# Minibinder substitutions against an Actinomycetes anti-sigma factor

Target, an anti-sigma factor from an Actinomycetes bacterium: MSLAPLIELRVPVDPAAVAIVRTSVASLAARLDFTLDRLEDLRLATNEACALLLGLSNEPGPTLTAVVDSPIPGTLRVDLFRIGTSAALPDRDSFGWTVLHALVDSVAVADSDGEVHLVLTATSGMGHS

Starting minibinder, 64 residues: MSEEEREALEEALELARELQRAIPEEAGEVADLVEVRLILPTPSGVYYIYAYGEPSPVRFVRAR

Backbone model:
Amino acid sequence: MSLAPLIELRVPVDPAAVAIVRTSVASLAARLDFTLDRLEDLRLATNEACALLLGLSNEPGPTLTAVVDSPIPGTLRVDLFRIGTSAALPDRDSFGWTVLHALVDSVAVADSDGEVHLVLTATSGMGHS
Amino acid sequence: MSEEEREALEEALELARELQRAIPEEAGEVADLVEVRLILPTPSGVYYIYAYGEPSPVRFVRAR
């Protein structure tokens, strides 16, 4: 039985900081044997998801939080949220939303205790999930 | 500690070092505003590994 870590990131709302989220997602995905094509898809999806969250509100809340884990073998989950986005939800008809669904296996939006979470799930594409 | 837990901790520490190396390169001047930690639950307890933004070493909280 393999034990895997969860990565928790708190980063400023800044394009350079989004790169850190992308790198962390890619690092864990690589350890889960994601193919290079799937890693590139995840990098693009992470970028779009961060952009969607950054566009929801201009309220104070200077950090973006990302939790990256593997809830089951061969599956990566990226949970993105920022404090202070409670009243706004992503536009599900937007180009960014459409892009997310093309790049990962599932996209969910959750509103929990005044936080909007954008949750991405992707499988490695190698064997069973 | 079991062999499985030791191997998992070693792998988590390697991931933390990888992230620690990457953050200054990518974040530049905002690196001081970044916090990254790994959380590794095990049967014996939970390891908190601070990869960036926290000077504290690995912290372990034992299971009861």
């Amino acid at each position: 039985m393999s034990l895997a870590p969860l990565i928790e990131l708190r980063v400023p709302v800044d394009p350079a900081a989004v790169a850190i989220v992308r790198t962390s997602v890619a690092s864990l995905a690589a350890r889960l044997d994601f193919t290079l094509d799937r890693l590139e898809d995840l990098r693009l999806a992470t970028n779009e998801a961060c952009a969607l969250l950054l566009g929801l509100s201009n309220e104070p809340g200077p950090t973006l939080t990302a939790v990256v884990d593997s809830p089951i073998p061969g599956t990566l989950r990226v949970d993105l949220f920022r404090i202070g986005t409670s009243a706004a939800l992503p536009d599900r008809d937007s180009f960014g939303w459409t892009v997310l669904h093309a790049l990962v296996d599932s996209v969910a939006v959750a509103d929990s205790d005044g936080e909007v979470h954008l949750v991405l799930t992707a499988t490695s594409g190698m064997g069973h999930s | 500690m079991s062999e499985e837990e030791r191997e998992a901790l070693e792998e988590a520490l390697e991931l933390a070092r990888e992230l620690q190396r990457a953050i200054p390169e990518e974040a530049g001047e905002v690196a001081d505003l970044v916090e990254v930690r790994l959380i590794l639950p095990t049967p014996s307890g939970v390891y908190y590994i601070y990869a960036y933004g926290e000077p504290s070493p690995v912290r372990f909280v034992r299971a009861r």

The site combined a target strand, Leu6 to Pro12, with the preceding loop and a helix spanning Ala16 to Arg31. The binder's first strand paired with the target strand through backbone hydrogen bonds, while its first helix lay against the target helix and loop. Every binding verdict here, like every structure, came from computation rather than measurement.

Each candidate was built on the parent sequence, the best design so far, and its substitutions were carried forward only where stated.

Candidate 1. A27L/V34E/L40E changed binder Ala27 and Val34, which touched target Ile20 (Val34 also met target Val11), and binder Leu40, which covered target Leu3, Ala4 and Pro5. The predicted verdict was greatly reduced binding. No reliable pose emerged, but placing two charges at hydrophobic contacts was a likely cause.

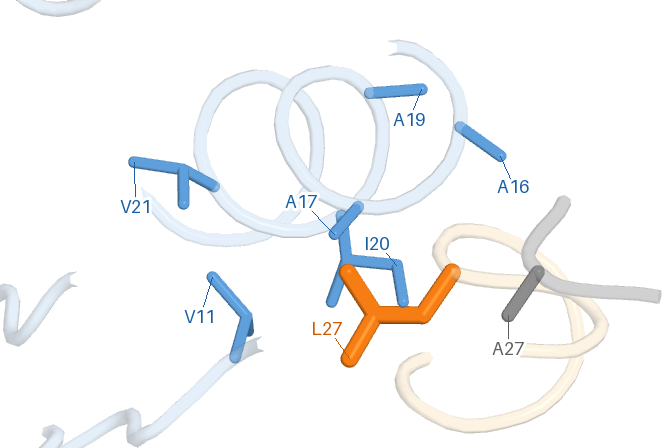
A27L overlaid on the parent's pose near target Ala16, Ala17 and Ile20, with the old side chain gray, the new one orange and target residues blue. Only one of the repeated predictions is pictured each time, with dashes for its possible hydrogen bonds; the discussion ignores those that don't recur across predictions.

Candidate 2. L15E/E35V/I39V replaced a helix leucine resting on target Ile7, Ser27 and Arg31, and strand residues paired with target Arg10 and Leu6. The computed outcome was a strongly destabilized complex. Both valines kept the backbone pairing, but binder Glu15 touched only target Arg31, suggesting that lost hydrophobic packing mattered.

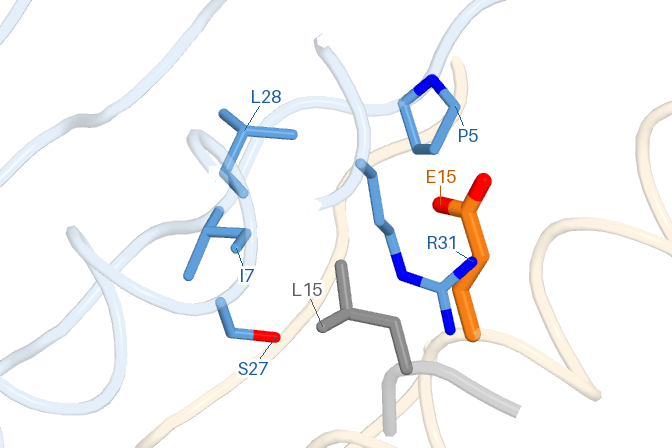
L15E beside target Ile7, Ser27 and Arg31.

Candidate 3. In E14Q/E18D/E35G, binder Glu14 had grazed target Arg31, binder Glu18 had hydrogen-bonded to target Ser27 and formed a salt bridge with that arginine, and binder Glu35 had paired with target Arg10. The design ended up a weaker predicted binder. Its Asp18 kept the salt bridge but lost the serine bond. Shorter reach, or a strand loosened by glycine, may have been responsible.

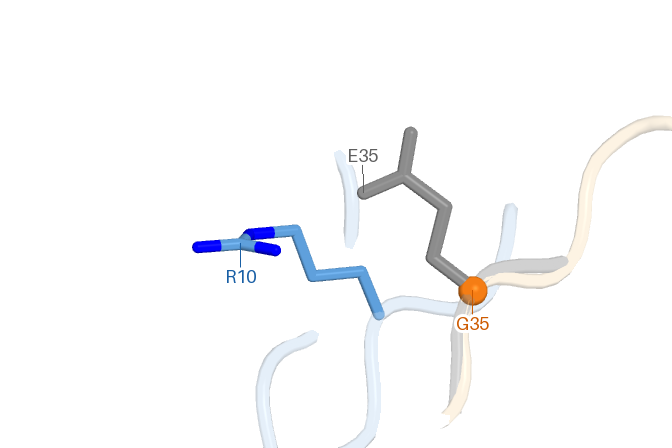
E35G opposite target Arg10.

Candidate 4. E5F/E18N/R37N altered a glutamate near target Leu3, the partner of target Ser27 and Arg31, and an arginine salt-bridged to target Glu8. With these in place, the modelled binder plausibly bound far worse. Its Phe5 found no lasting contact, and the neutral asparagines lost both salt bridges, probably a cumulative cost.

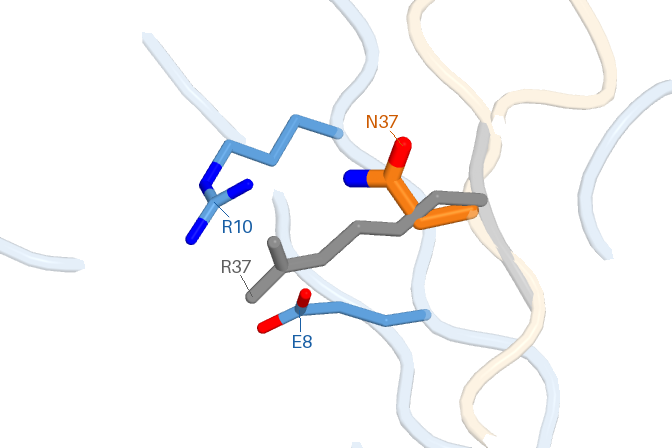
R37N near target Glu8 and Arg10.

Candidate 5. E5D/E18D/L33D put aspartates at positions that had brushed target Leu3, bonded to target Ser27 and Arg31, and leaned on target Pro12. The verdict was reduced predicted binding. Binder Asp18 lost both polar bonds, while binder Asp33 still met the proline, whose nonpolar ring presumably suited leucine better.

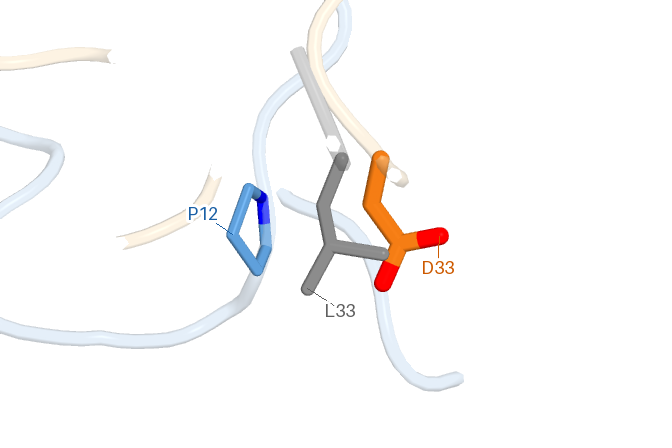
L33D beside target Pro12.

Candidate 6. E14H/E35R/V36T changed residues that had skimmed target Arg31, paired with target Arg10 and packed against target Leu9, respectively. The modelled complex was greatly destabilized. Binder Arg35 kept its backbone bond, but binder Thr36 scarcely reached the leucine. Charge repulsion at 35 and a hydroxyl in a hydrophobic spot at 36 could both have contributed.

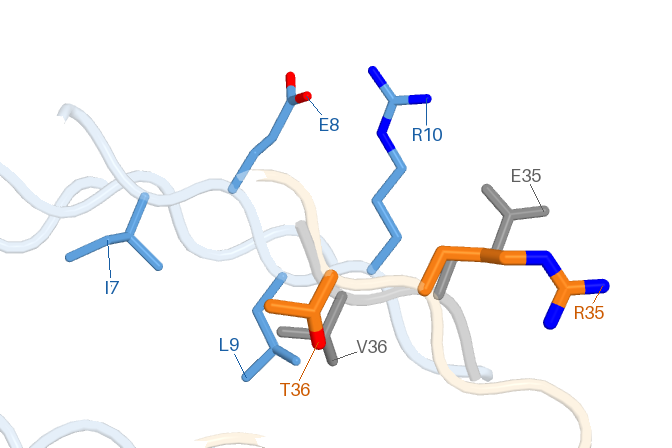
E35R/V36T along target Ile7, Glu8, Leu9 and Arg10.

Candidate 7. E4D/A22E/R37T replaced a glutamate lying on target Met1 and Leu3, an alanine just reaching target Thr23, and the salt-bridge partner of target Glu8. The binder was predicted to bind much like the parent sequence. Its Asp4 lost packing and its Thr37 kept only the backbone bond, while its Glu22 settled against target Thr23. Either the salt bridge was dispensable or the new contact compensated.

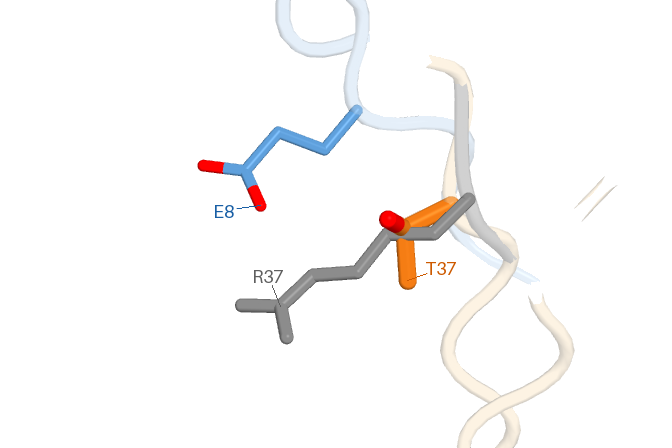
R37T opposite target Glu8.

Candidate 8. V36L/L38I/A63R changed strand residues touching target Leu9 and Pro5, plus an alanine outside the interface. With these in place, the modelled binder plausibly bound better, and it became the parent sequence. Its Leu36 reached target Ile7 as well as Leu9, whereas its Ile38 made only glancing contacts and its Arg63 no stable one. Fuller hydrophobic packing at 36 was a possible reason, though not tested alone.

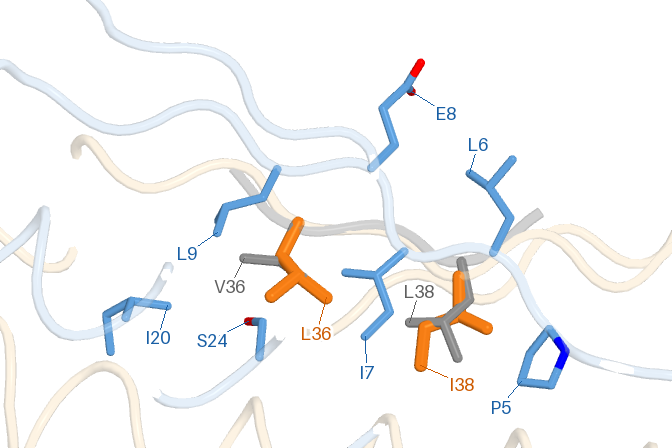
V36L/L38I among target Pro5, Ile7 and Leu9.

Candidate 9. E11D/I39A/L40F altered a glutamate grazing target Arg31, an isoleucine against target Leu6, and a leucine on target Leu3 and Pro5. The computed verdict was sharply reduced binding. Binder Ala39 retained only its backbone bond, and binder Phe40 lost the proline contact, suggesting that side-chain size and shape mattered here.

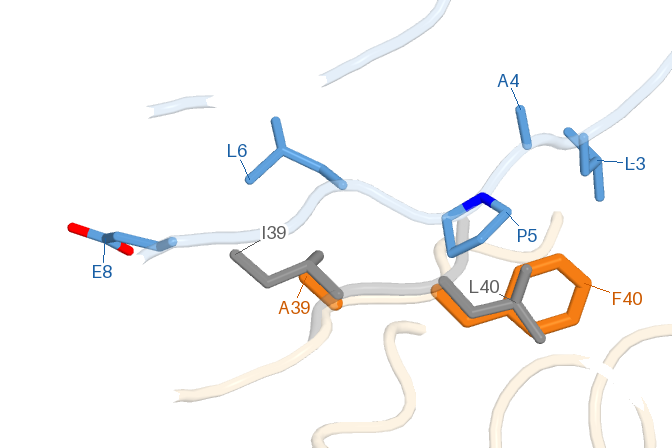
I39A/L40F near target Leu3, Pro5 and Leu6.

Candidate 10. E7R/P24S/A27P changed two helix residues without lasting target contacts and a loop alanine lightly touching target Ala16, Ala17 and Ile20. The predicted outcome was a stabilized complex, and this became the parent sequence. None of the new residues engaged the target consistently. Binder Ala22 and Val30 gained packing with target Thr23 and Ala17, but other contacts disappeared, leaving the improvement unexplained.

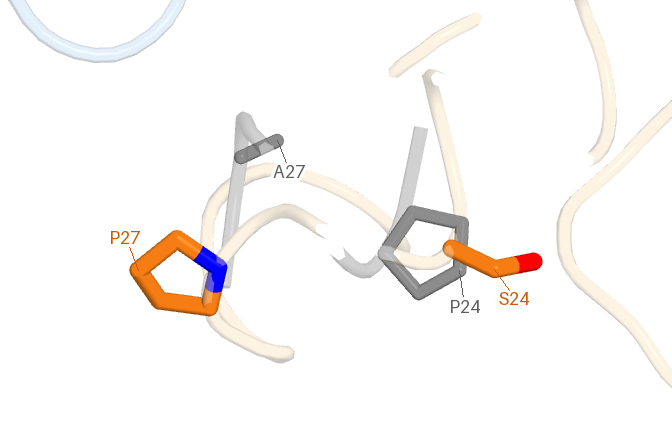
P24S/A27P with the earlier binder overlaid on the new pose and no target residue close enough to draw.

Candidate 11. E18H/L33H/L36F replaced the partner of target Ser27 and Arg31, and leucines on target Pro12 and Leu9. The design ended up a weaker binder in the prediction. Its His33 and Phe36 retained their partners, and its His18 kept the serine bond but lost the salt bridge, hinting that negative charge mattered there.

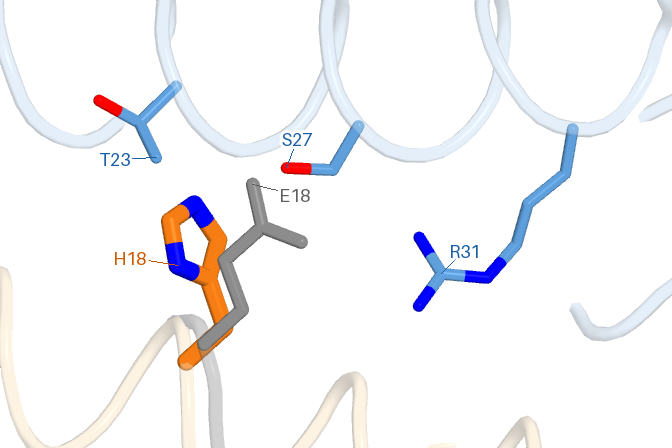
E18H near target Thr23, Ser27 and Arg31.

Candidate 12. E4M/E18W/R37I removed charged residues that had engaged target Ser2 and Leu3, target Ser27 and Arg31, and target Glu8. With these substitutions, the binder was expected to bind far worse. Its Trp18 still hydrogen-bonded to target Ser27, but the salt bridges from 18 and 37 vanished, and added hydrophobic surface apparently could not compensate.

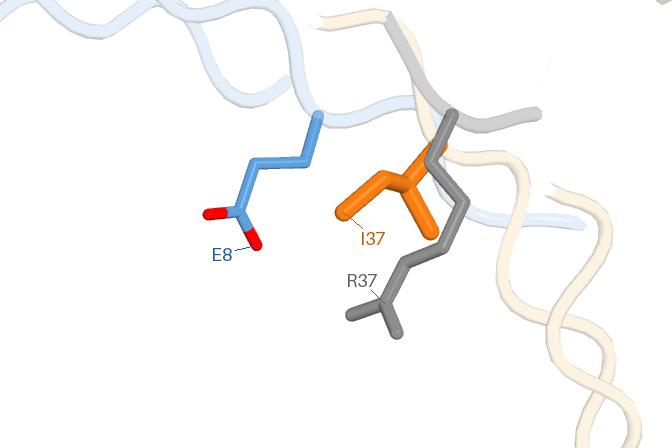
R37I opposite target Glu8.

Candidate 13. A8E/L13M/V30L changed an alanine against target Leu3, a leucine outside the interface, and a valine on target Pro12 and Ala17. The modelled verdict was reduced binding. Binder Leu30 additionally reached target Ala16, but binder positions 8 and 40 both lost their packing with target Leu3, which may have tolerated the new charge poorly.

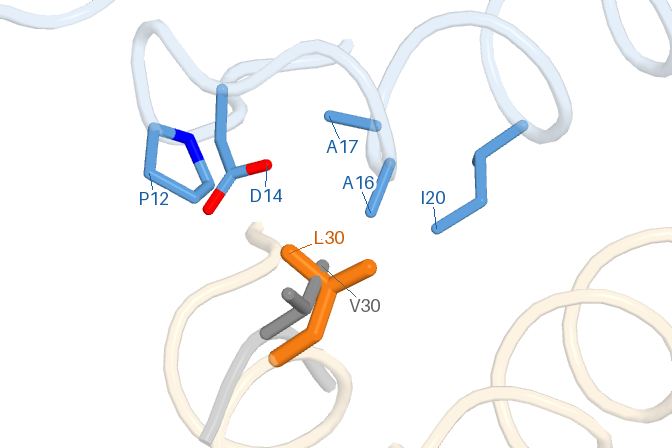
V30L among target Pro12, Ala16 and Ala17.

Candidate 14. A8G/E18Q/L36N altered the contacts with target Leu3, target Ser27 and Arg31, and target Leu9. The computed outcome was a severely destabilized complex. No trustworthy pose was available to explain it, although a more flexible helix, a missing charge and a polar group at 36 were all plausible costs.

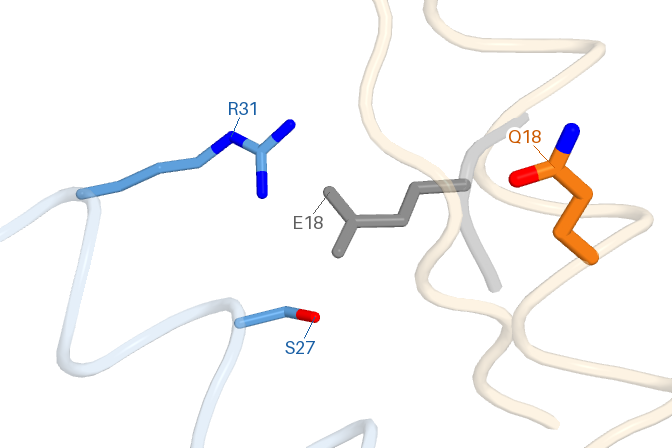
E18Q overlaid on the parent's pose near target Ser27 and Arg31.

Candidate 15. L15D/R37S/T42Y replaced the leucine on target Ile7, Ser27 and Arg31, the arginine bridging to target Glu8, and a threonine skimming target Leu3. The design ended up a far weaker predicted binder. Its Asp15 formed a salt bridge with target Arg31, while its residues 18 and 37 lost theirs, and its Tyr42 packed against target Leu3. The new contacts seemingly could not replace the leucine's packing and the lost bridges.

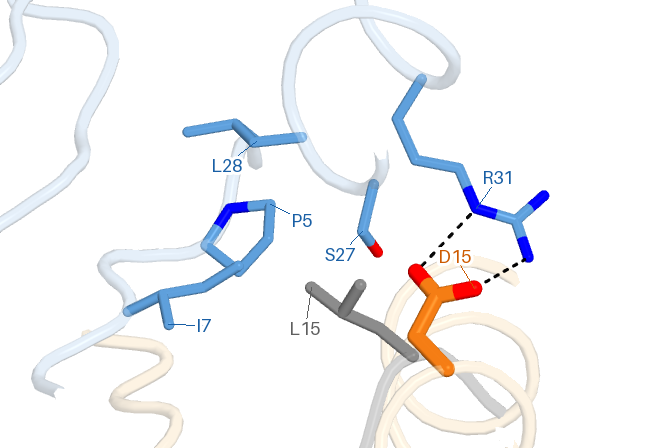
L15D beside target Ile7, Ser27 and Arg31.

Candidate 16. I38Q/I39F/L40N changed consecutive strand residues that had brushed target Pro5 to Ile7, held target Leu6, and covered target Leu3 and Pro5. With these in place, the modelled binder plausibly bound much worse. Its Phe39 preserved the contacts at that position, but the flanking amides hardly met the target, pointing to lost hydrophobic cover.

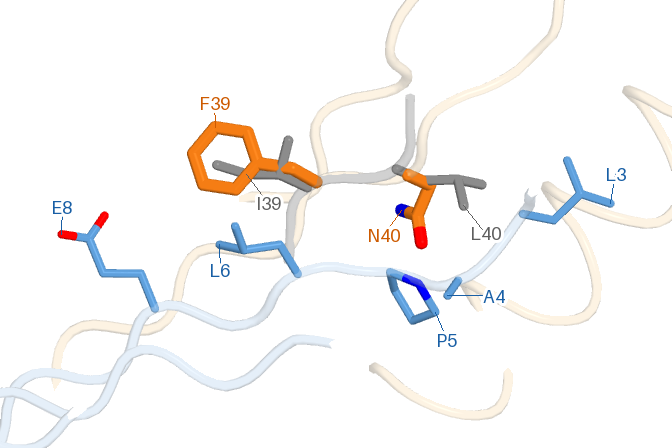
I39F/L40N near target Leu3, Pro5 and Leu6.

Candidate 17. E5R/E11P/E35K replaced two helix glutamates lightly touching target Leu3, Met1 and Arg31, and a strand glutamate that by then formed a salt bridge with target Arg10. The verdict was reduced predicted binding. Binder Lys35 kept only the backbone bond, and packing around target Leu3 thinned. Charge reversal and a helix disturbed by proline were both possible causes.

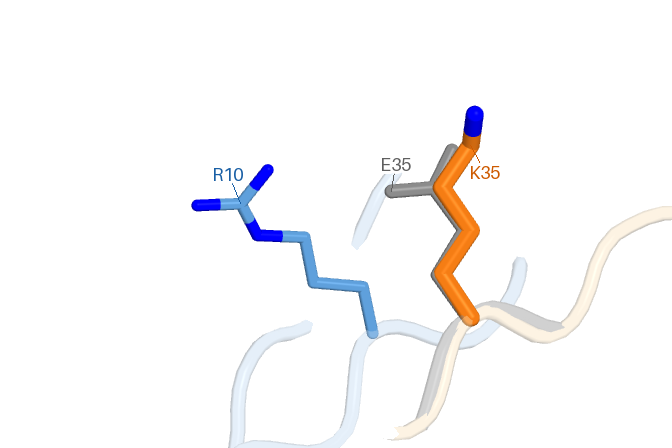
E35K opposite target Arg10.

The best design was candidate 10, which carried E7R/P24S/A27P/V36L/L38I/A63R. It had a confidently modelled interface and was predicted to bind far better than the start.

Final sequence: MSEEERRALEEALELARELQRAISEEPGEVADLVELRIILPTPSGVYYIYAYGEPSPVRFVRRR

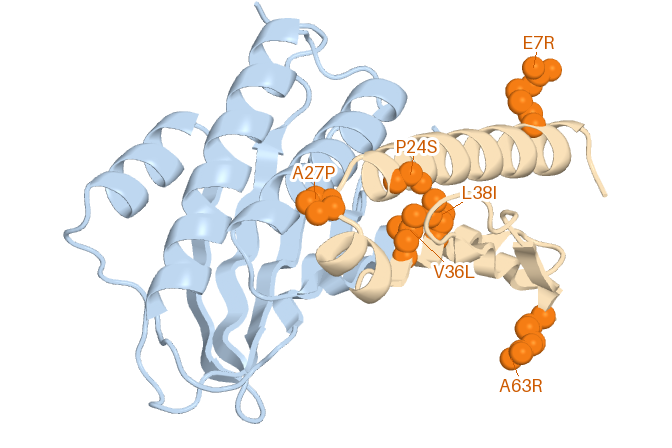
The final complex, with the target pale blue, the binder pale orange and side chains differing from the start as orange spheres.

The predictions favored a binder strand paired through positions 35, 37 and 39 with target Arg10, Glu8 and Leu6, supported by aliphatic side chains. These were binder Leu15 and Leu19 between target Ile7 and the target helix, binder Leu36 on target Leu9, binder Ile39 on target Leu6, binder Ala8 and Leu40 around target Leu3, and binder Val30 and Leu33 on target Pro12. Among polar residues, they favored glutamates at binder positions 18 and 35, facing target Arg31 and Arg10, while binder Arg37 appeared more replaceable.

Because substitutions always came in groups, each preference remained an inference. The predictions argued against polar or charged residues at binder positions 15, 36 and 40, trimming 39 to alanine, shortening or neutralizing the glutamate at 18, and placing a positive charge opposite target Arg10.